A helical minibinder against Rahnella Hcp

The surface covered by the binder on Hcp, the type VI secretion system tube protein of Rahnella, ran from a short helix across neighboring strands to an extended loop. It offered exposed phenylalanines and aliphatic side chains, interspersed with polar residues and backbone groups available for hydrogen bonding.

The target sequence was: MPIPAYLFLTDENGVAIKGGVKVLGREGSIELLSFNHGVSVLFDGNRGRLTGGRKHHAMMLEKEFDCSSPYLFRAVCNNIKLKSAIIKWYQINDAGQEQEFYNMTMEDVVVTNINPKLPHVKHSDQDKFTPCETFGIAYEKITWKFIEGNIQFTDGWSWGHFG

The starting binder, a chain of 76 residues, was: HDDGLSPEERRQKDLRIAQRNQQWLRIYMGFARALIAEAEANPGEARLLRGAQAKLRELQAKLREVQELEAEIRAQ

Predicted starting complex, target first:
């Protein structure tokens, strides 16, 4: 089973928004059950060329219901701008230890949506139902960092608008 | 697909899942209603009121969808 990614959130004042994770060294984070994000360019199929700059998409995430859930629900309803979001990715190193190898650091973050994740009525395995939710985040700025070699790139939501 | 259940056993499983989905939606609707009540008690919370009301409408629509699916399954 792969090592999950962990999300660390701070509220509008930079104070940690506590999740349910109890793993040593990651306490109070949010374990991500799924992650979907992309940055794309638009392409004009009729003319075979790019039509503009790049477009950031909301980062779509899944988590179990935990102590952060009511706060995130309120954040959507009140359009609260969170100070930061950091996602950390881990792998097993040569010594057999979990080691962070990649992270995403986001600033000025908005929770765009939050919804209960409902098992599909006709195709679910009820024995594995756990209260889960999906939520989206958007950001003003993001930095992707591969830790080995300190390889990183910073981009912004509004930096690559159409024309 | 074929999970080794009889047609009636599958139908009852589907109904249980639909009922659980409705319960979960009602928990979220409770969050929205609590925020609406808070915002109504505080006139300076117009944004919270609008956001919570919008979210409640979304959840109510999802609840109606699950209720309709439940009704379709019961009619089989």
């Amino acid at each position: 089973m792969p090592i999950p990614a962990y999300l660390f959130l701070t509220d509008e004042n930079g104070v940690a928004i506590k999740g349910g994770v109890k793993v040593l060294g990651r306490e109070g984070s949010i374990e991500l059950l799924s992650f979907n994000h992309g940055v794309s360019v638009l392409f004009d199929g009729n003319r075979g060329r790019l039509t503009g700059g790049r477009k950031h998409h909301a980062m779509m995430l899944e988590k179990e219901f935990d102590c952060s859930s009511p706060y995130l629900f309120r954040a959507v309803c009140n359009n609260i701008k969170l100070k930061s979001a950091i996602i950390k990715w881990y792998q097993i190193n040569d010594a057999g230890q979990e080691q962070e190898f990649y992270n995403m650091t986001m600033e000025d973050v908005v929770v765009t949506n939050i919804n209960p994740k409902l098992p599909h009525v006709k195709h679910s395995d009820q024995d594995k139902f756990t209260p889960c939710e999906t939520f989206g985040i958007a950001y003003e700025k993001i930095t992707w960092k591969f830790i080995e070699g300190n390889i990183q790139f910073t981009d912004g939501w509004s930096w690559g608008h159409f024309g | 697909h074929d999970d080794g259940l009889s047609p009636e056993e599958r139908r009852q499983k589907d109904l249980r899942i639909a009922q659980r989905n409705q319960q979960w939606l009602r928990i979220y609707m409770g969050f929205a209603r609590a925020l609406i009540a808070e915002a109504e008690a505080n006139p300076g919370e117009a944004r919270l009121l609008r956001g919570a009301q919008a979210k409640l409408r979304e959840l109510q629509a999802k609840l109606r969808e699950v209720q309709e699916l439940e009704a379709e399954i019961r009619a089989q």

All structures and outcomes described here are computed predictions, with no measured affinities behind them.

Two binder helices met this surface. On the first, D14, I17 and A18 gathered around target V121 in the loop. Binder N21, W24 and L25 lay against target L118, and binder Y28, F31, A32 and L35 surrounded target F73. The second helix ran back alongside, placing R47 and L48 by target N78, K55 and K62 by target N115, and L69 by the loop. A script chose the mutations, and each step was judged against the reference, meaning the best design up to that point.

The first step, A18K, was predicted to be harmless. The small alanine on the first helix had rested against target V121, whereas the lysine found no lasting partner. Binder K13 and I17 picked up contacts with the target loop while binder L69 and I73 lost theirs, so gains and losses may have balanced. The starting design remained the reference.

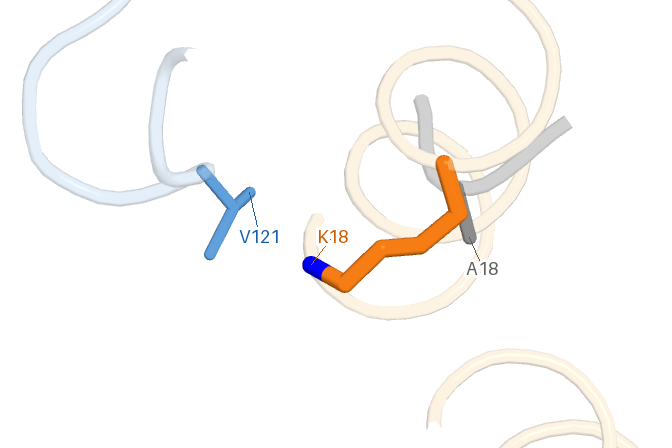
A18K is shown beside target V121, with the old side chain in gray, the new one in orange and the target in blue. Only one of the repeated predictions is pictured each time, with dashes for its possible hydrogen bonds; the text follows the consensus of the predictions, so the two can differ.

D14N with L48Q was disfavored by the calculation and was dropped. The asparagine kept the aspartate's contacts with target V121 and K122. On the second helix, the glutamine still touched target N78, but the leucine's packing against target C77 and the backbone hydrogen bond to N78 were gone. These losses made position 48 the likelier cause, although neither mutation was tried alone.

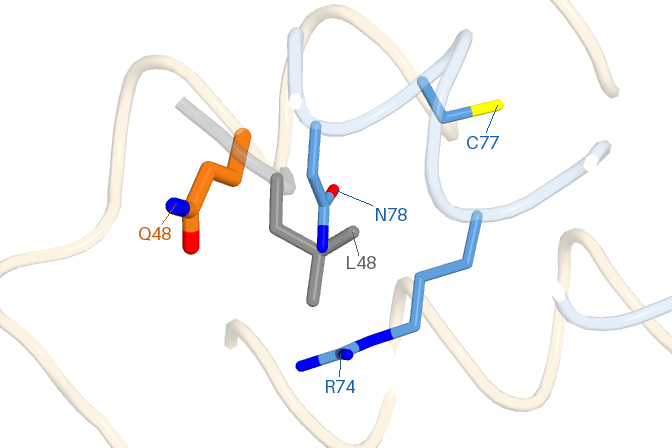
L48Q is shown with target R74, C77 and N78.

The next step combined L25K and R47G, a pair predicted to be very harmful. Binder L25 had lain against target L118, and R47 against target N78, but the variant could not be placed reliably on Hcp. A charge beside a hydrophobic residue could have been costly, and glycine could have loosened the second helix. Their effects could not be separated, and neither was kept.

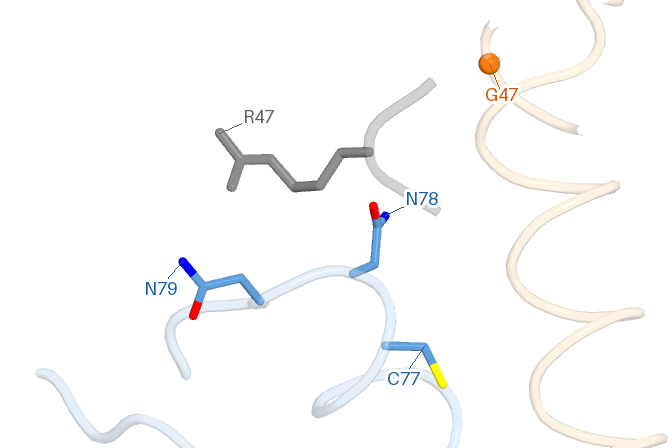
R47G is shown near target C77, N78 and N79, with the variant laid onto the reference pose.

W24F together with K55G was predicted to be harmful, so the reference stood. Phenylalanine preserved the tryptophan's packing against target F65, P116, L118 and P131, but lacked the ring NH needed to bond to the backbone of target C132. Glycine gave up everything the lysine had supplied, including contact with target F73 and C77 and hydrogen bonds to the target's I114 backbone and N115. Removing that long side chain plausibly mattered more, and a new salt bridge from binder R16 to target D127 did not rescue the pair.

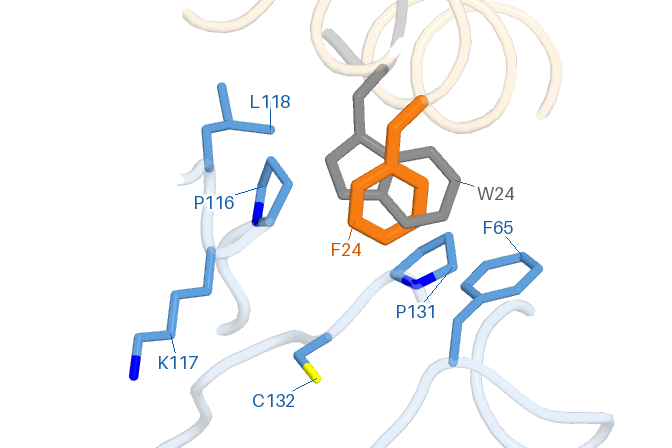
W24F is shown among target F65, P116, L118, P131 and C132.

R47K left the prediction essentially unchanged and was not adopted. Like the arginine, the lysine leaned on target N78, and it added a hydrogen bond to that residue's backbone. One long, positive side chain apparently served as well as another at this edge of the interface.

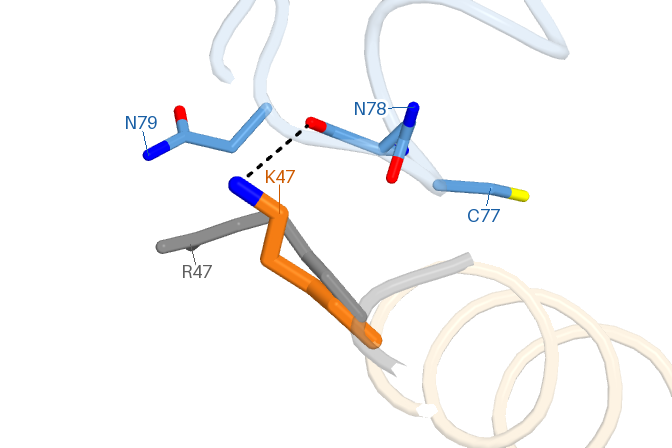
R47K is shown beside target C77, N78 and N79.

When L35A and L48F were made together, the calculation strongly disfavored the result. Binder L35 had spanned F73, R74 and C77 on the target helix, and alanine reached only C77. The phenylalanine at position 48 lay against target N78 and N79, without the former C77 contact or backbone hydrogen bond. The two leucines seemed to provide a fit that new hydrogen bonds elsewhere could not replace, and both stayed in the reference.

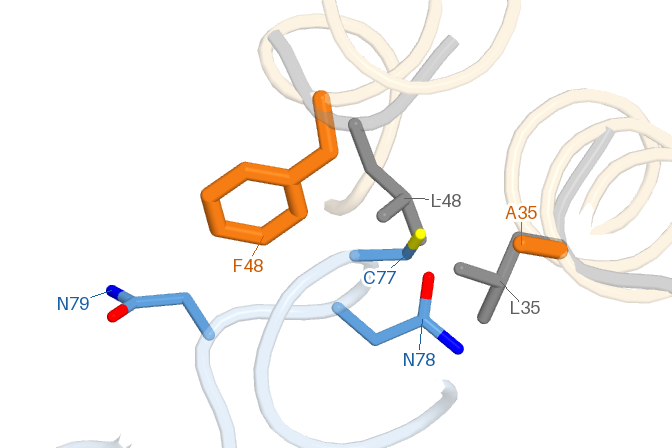
L48F and L35A are shown with target C77, N78 and N79, with the old binder laid onto the new pose.

The single mutation N21W was predicted to be harmful and was set aside. The asparagine, midway along the first helix, had touched target L118 and formed a hydrogen bond to the backbone of target P119. Tryptophan packed against target K117 and L118 but lost that bond. A small polar group matched to the loop backbone thus appeared more useful here than a large ring.

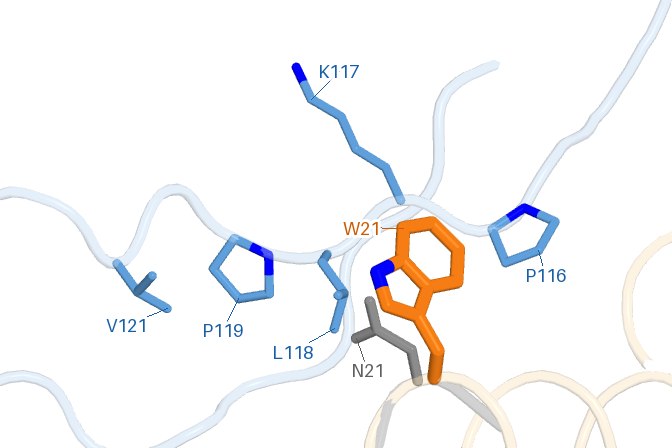
N21W is shown against the target segment containing K117, L118 and P119.

Y28R was strongly disfavored by the calculation. The tyrosine had occupied the middle of the interface, with its ring among target F65, F73, N115 and P116 and a hydrogen bond to target E133. With arginine, no dependable model of the complex emerged. Although arginine could in principle pair with the glutamate, its flexible, charged side chain probably suited the nonpolar neighbors poorly. The tyrosine was retained.

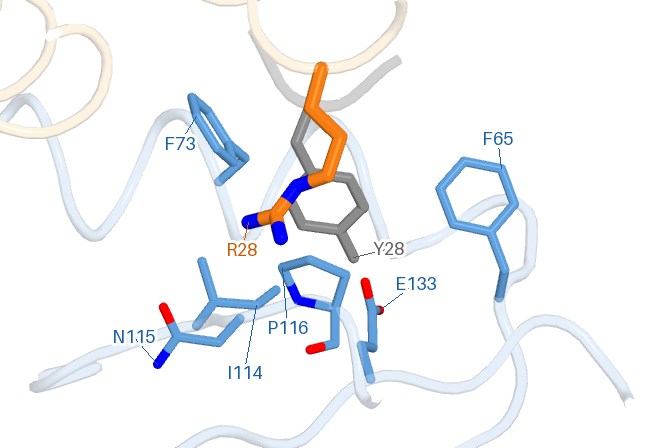
Y28R is shown among target F65, F73, N115, P116 and E133, with the variant laid onto the reference pose.

Y28L combined with A32Q was predicted to be very harmful and was discarded. Both original residues had touched target F73, and the variant had no well-defined position on Hcp. Leucine removed an aromatic ring and its hydroxyl, while glutamine put a longer, polar group where a methyl had sufficed. This step alone could not say which mattered more.

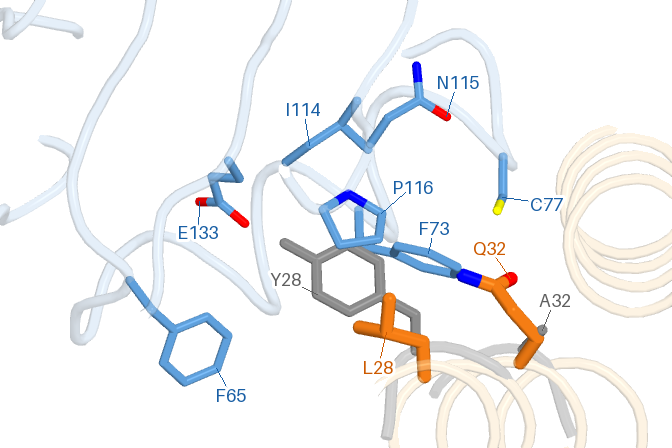
Y28L and A32Q are shown near target F65, F73, C77 and E133, with the variant laid onto the reference pose.

Pairing Y28L with F31Y was predicted to be harmless, and the reference did not change. The leucine kept contact with target F65 and P116 but lost F73, N115 and the bond to E133, and binder K55 also lost its bond to target N115. The new tyrosine at position 31 held target F73 and exchanged target F65 for P70. Leucine was therefore tolerable at position 28 in this setting. That cast suspicion on A32Q in the previous step, although F31Y might have compensated for a real loss.

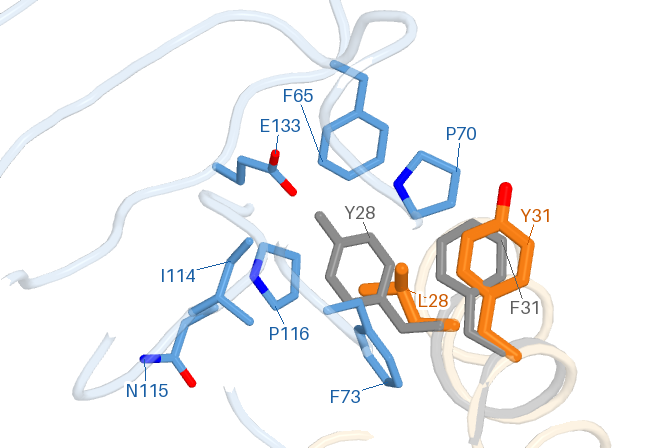
Y28L and F31Y are shown with target F65, P70, F73, P116 and E133.

D14Y was favored by the calculation, and this variant became the reference. Near the beginning of the first helix, the tyrosine touched the same target residues as the aspartate, V121 and K122, so no new partner explained the gain. Its broad ring may have covered the valine and the hydrocarbon part of the lysine better than a short carboxylate could.

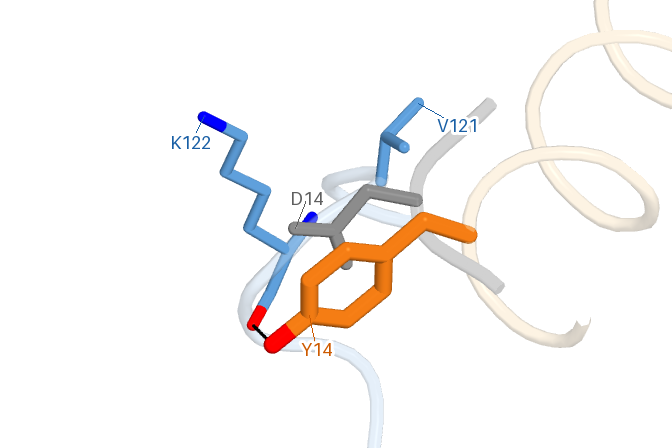
D14Y is shown beside target V121 and K122.

On this background, A32G with A52L was predicted to be very harmful and was not kept. Binder A32 had rested on target F73, while A52 on the second helix only grazed target C77. No trustworthy arrangement was found for the variant. Glycine removed a packing methyl and may have destabilized the helix, while leucine may have been too bulky for the space by C77.

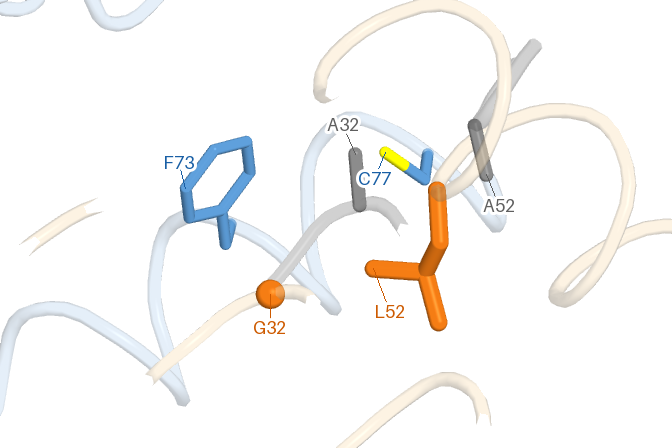
A52L and A32G are shown with target F73 and C77.

F31W and R47Q were predicted to be helpful together, and both joined Y14 in the reference. The phenylalanine had by then been touching target F65, P70 and F73, and the larger tryptophan kept these while reaching target S69. The glutamine maintained contact with target N78, added N79 and formed a hydrogen bond to the backbone of target C77. Wider aromatic coverage, the new polar bond or both could have produced the gain.

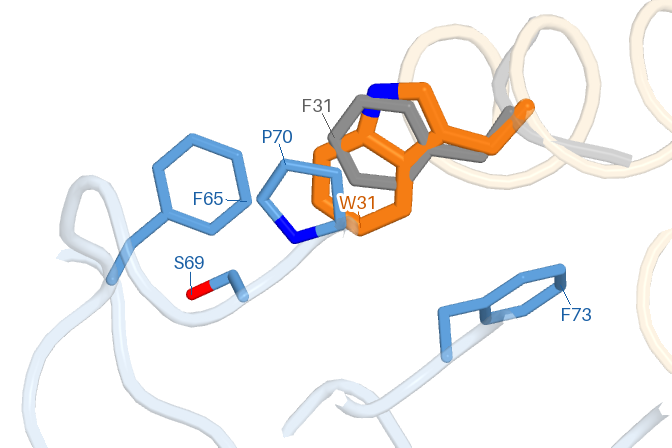
F31W is shown against target F65, S69, P70 and F73.

R20P was disfavored by the calculation, and the arginine stayed. Both residues packed against target F129, so the contacts did not account for the difference. Proline lacks the backbone NH that a helix uses for hydrogen bonding, and it probably strained the first helix.

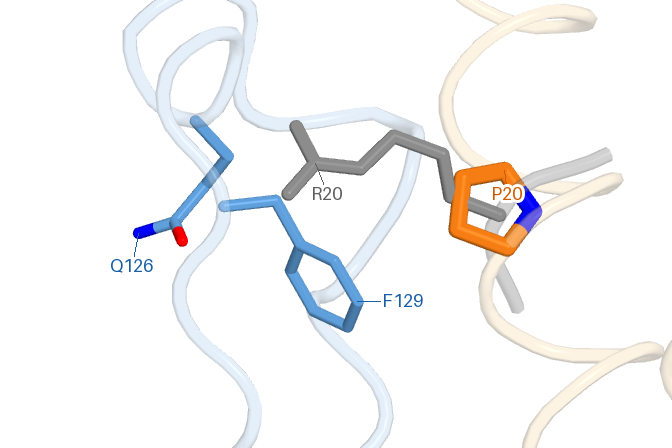
R20P is shown near target Q126 and F129.

With R16E and L69E, the calculation showed no clear preference, and the pair was not carried forward. Position 16 lost its hydrogen bond to target Q126, while the glutamate at binder position 69 still touched target V121, as the leucine had. These peripheral sites seemed able to accept negative charge, perhaps because it could remain in water.

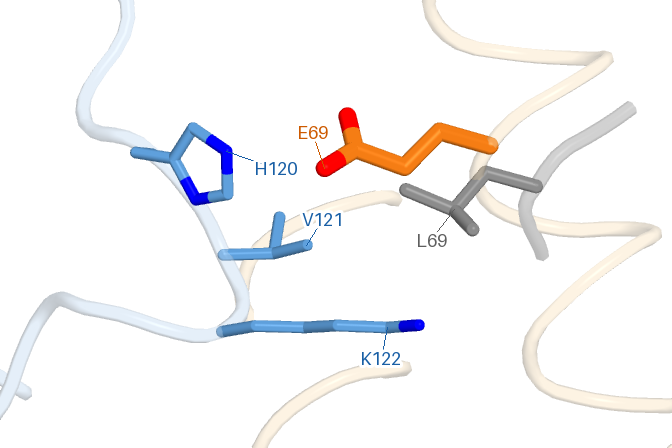
L69E is shown beside target H120, V121 and K122.

A18V combined with W24S was predicted to be helpful and gave a new reference. The valine only brushed target V121, where the alanine had packed. The tryptophan had lain against target F65, L118, F129 and P131, whereas the serine made just glancing contact with that patch. Elsewhere, binder Y28 gained target I114, and binder L48 traded target C77 for R74. The thinner local contacts did not explain the improvement. Removing the bulky ring may have let the helices settle differently, but neither mutation could be credited alone.

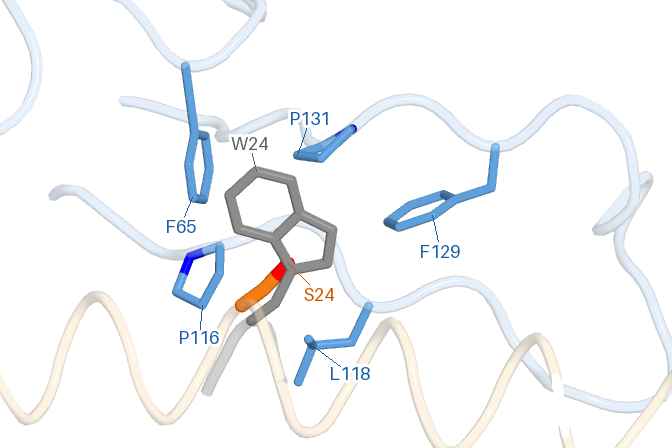
W24S is shown among target F65, P116, L118, F129 and P131.

This last reference was the best design overall, carrying D14Y, A18V, W24S, F31W and R47Q. The calculation favored it strongly over the start and modelled its interface with confidence.

Its sequence was: HDDGLSPEERRQKYLRIVQRNQQSLRIYMGWARALIAEAEANPGEAQLLRGAQAKLRELQAKLREVQELEAEIRAQ

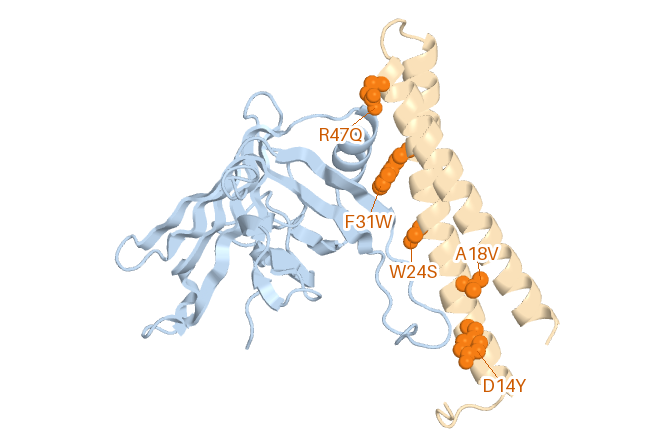
The whole final complex is shown with the target in pale blue, the binder in pale orange and the side chains that differ from the start as orange spheres.

Taken together, the predictions favored a binder that covered target F65, F73 and the adjoining helix surface with aromatic and aliphatic side chains. In the best design these were tyrosine at binder position 28, tryptophan at 31, a small alanine at 32 and leucines at 35 and 48. At the target loop, the predictions preferred tyrosine to aspartate at binder position 14. Around this packing, binder N21, Q47 and K55 supplied hydrogen bonds to the target backbone, and binder E38 paired with target R74. Position 24 did not require a large ring, and positions 16, 18, 47 and 69 allowed some variety.

The predictions argued most directly against arginine at binder position 28, tryptophan at 21 and proline at 20 within the helix. With less certainty, because the mutations came in pairs, they also discouraged charge at 25, added bulk at 32 or 52, replacement of the leucines at 35 and 48, and glycine at helical positions facing the target.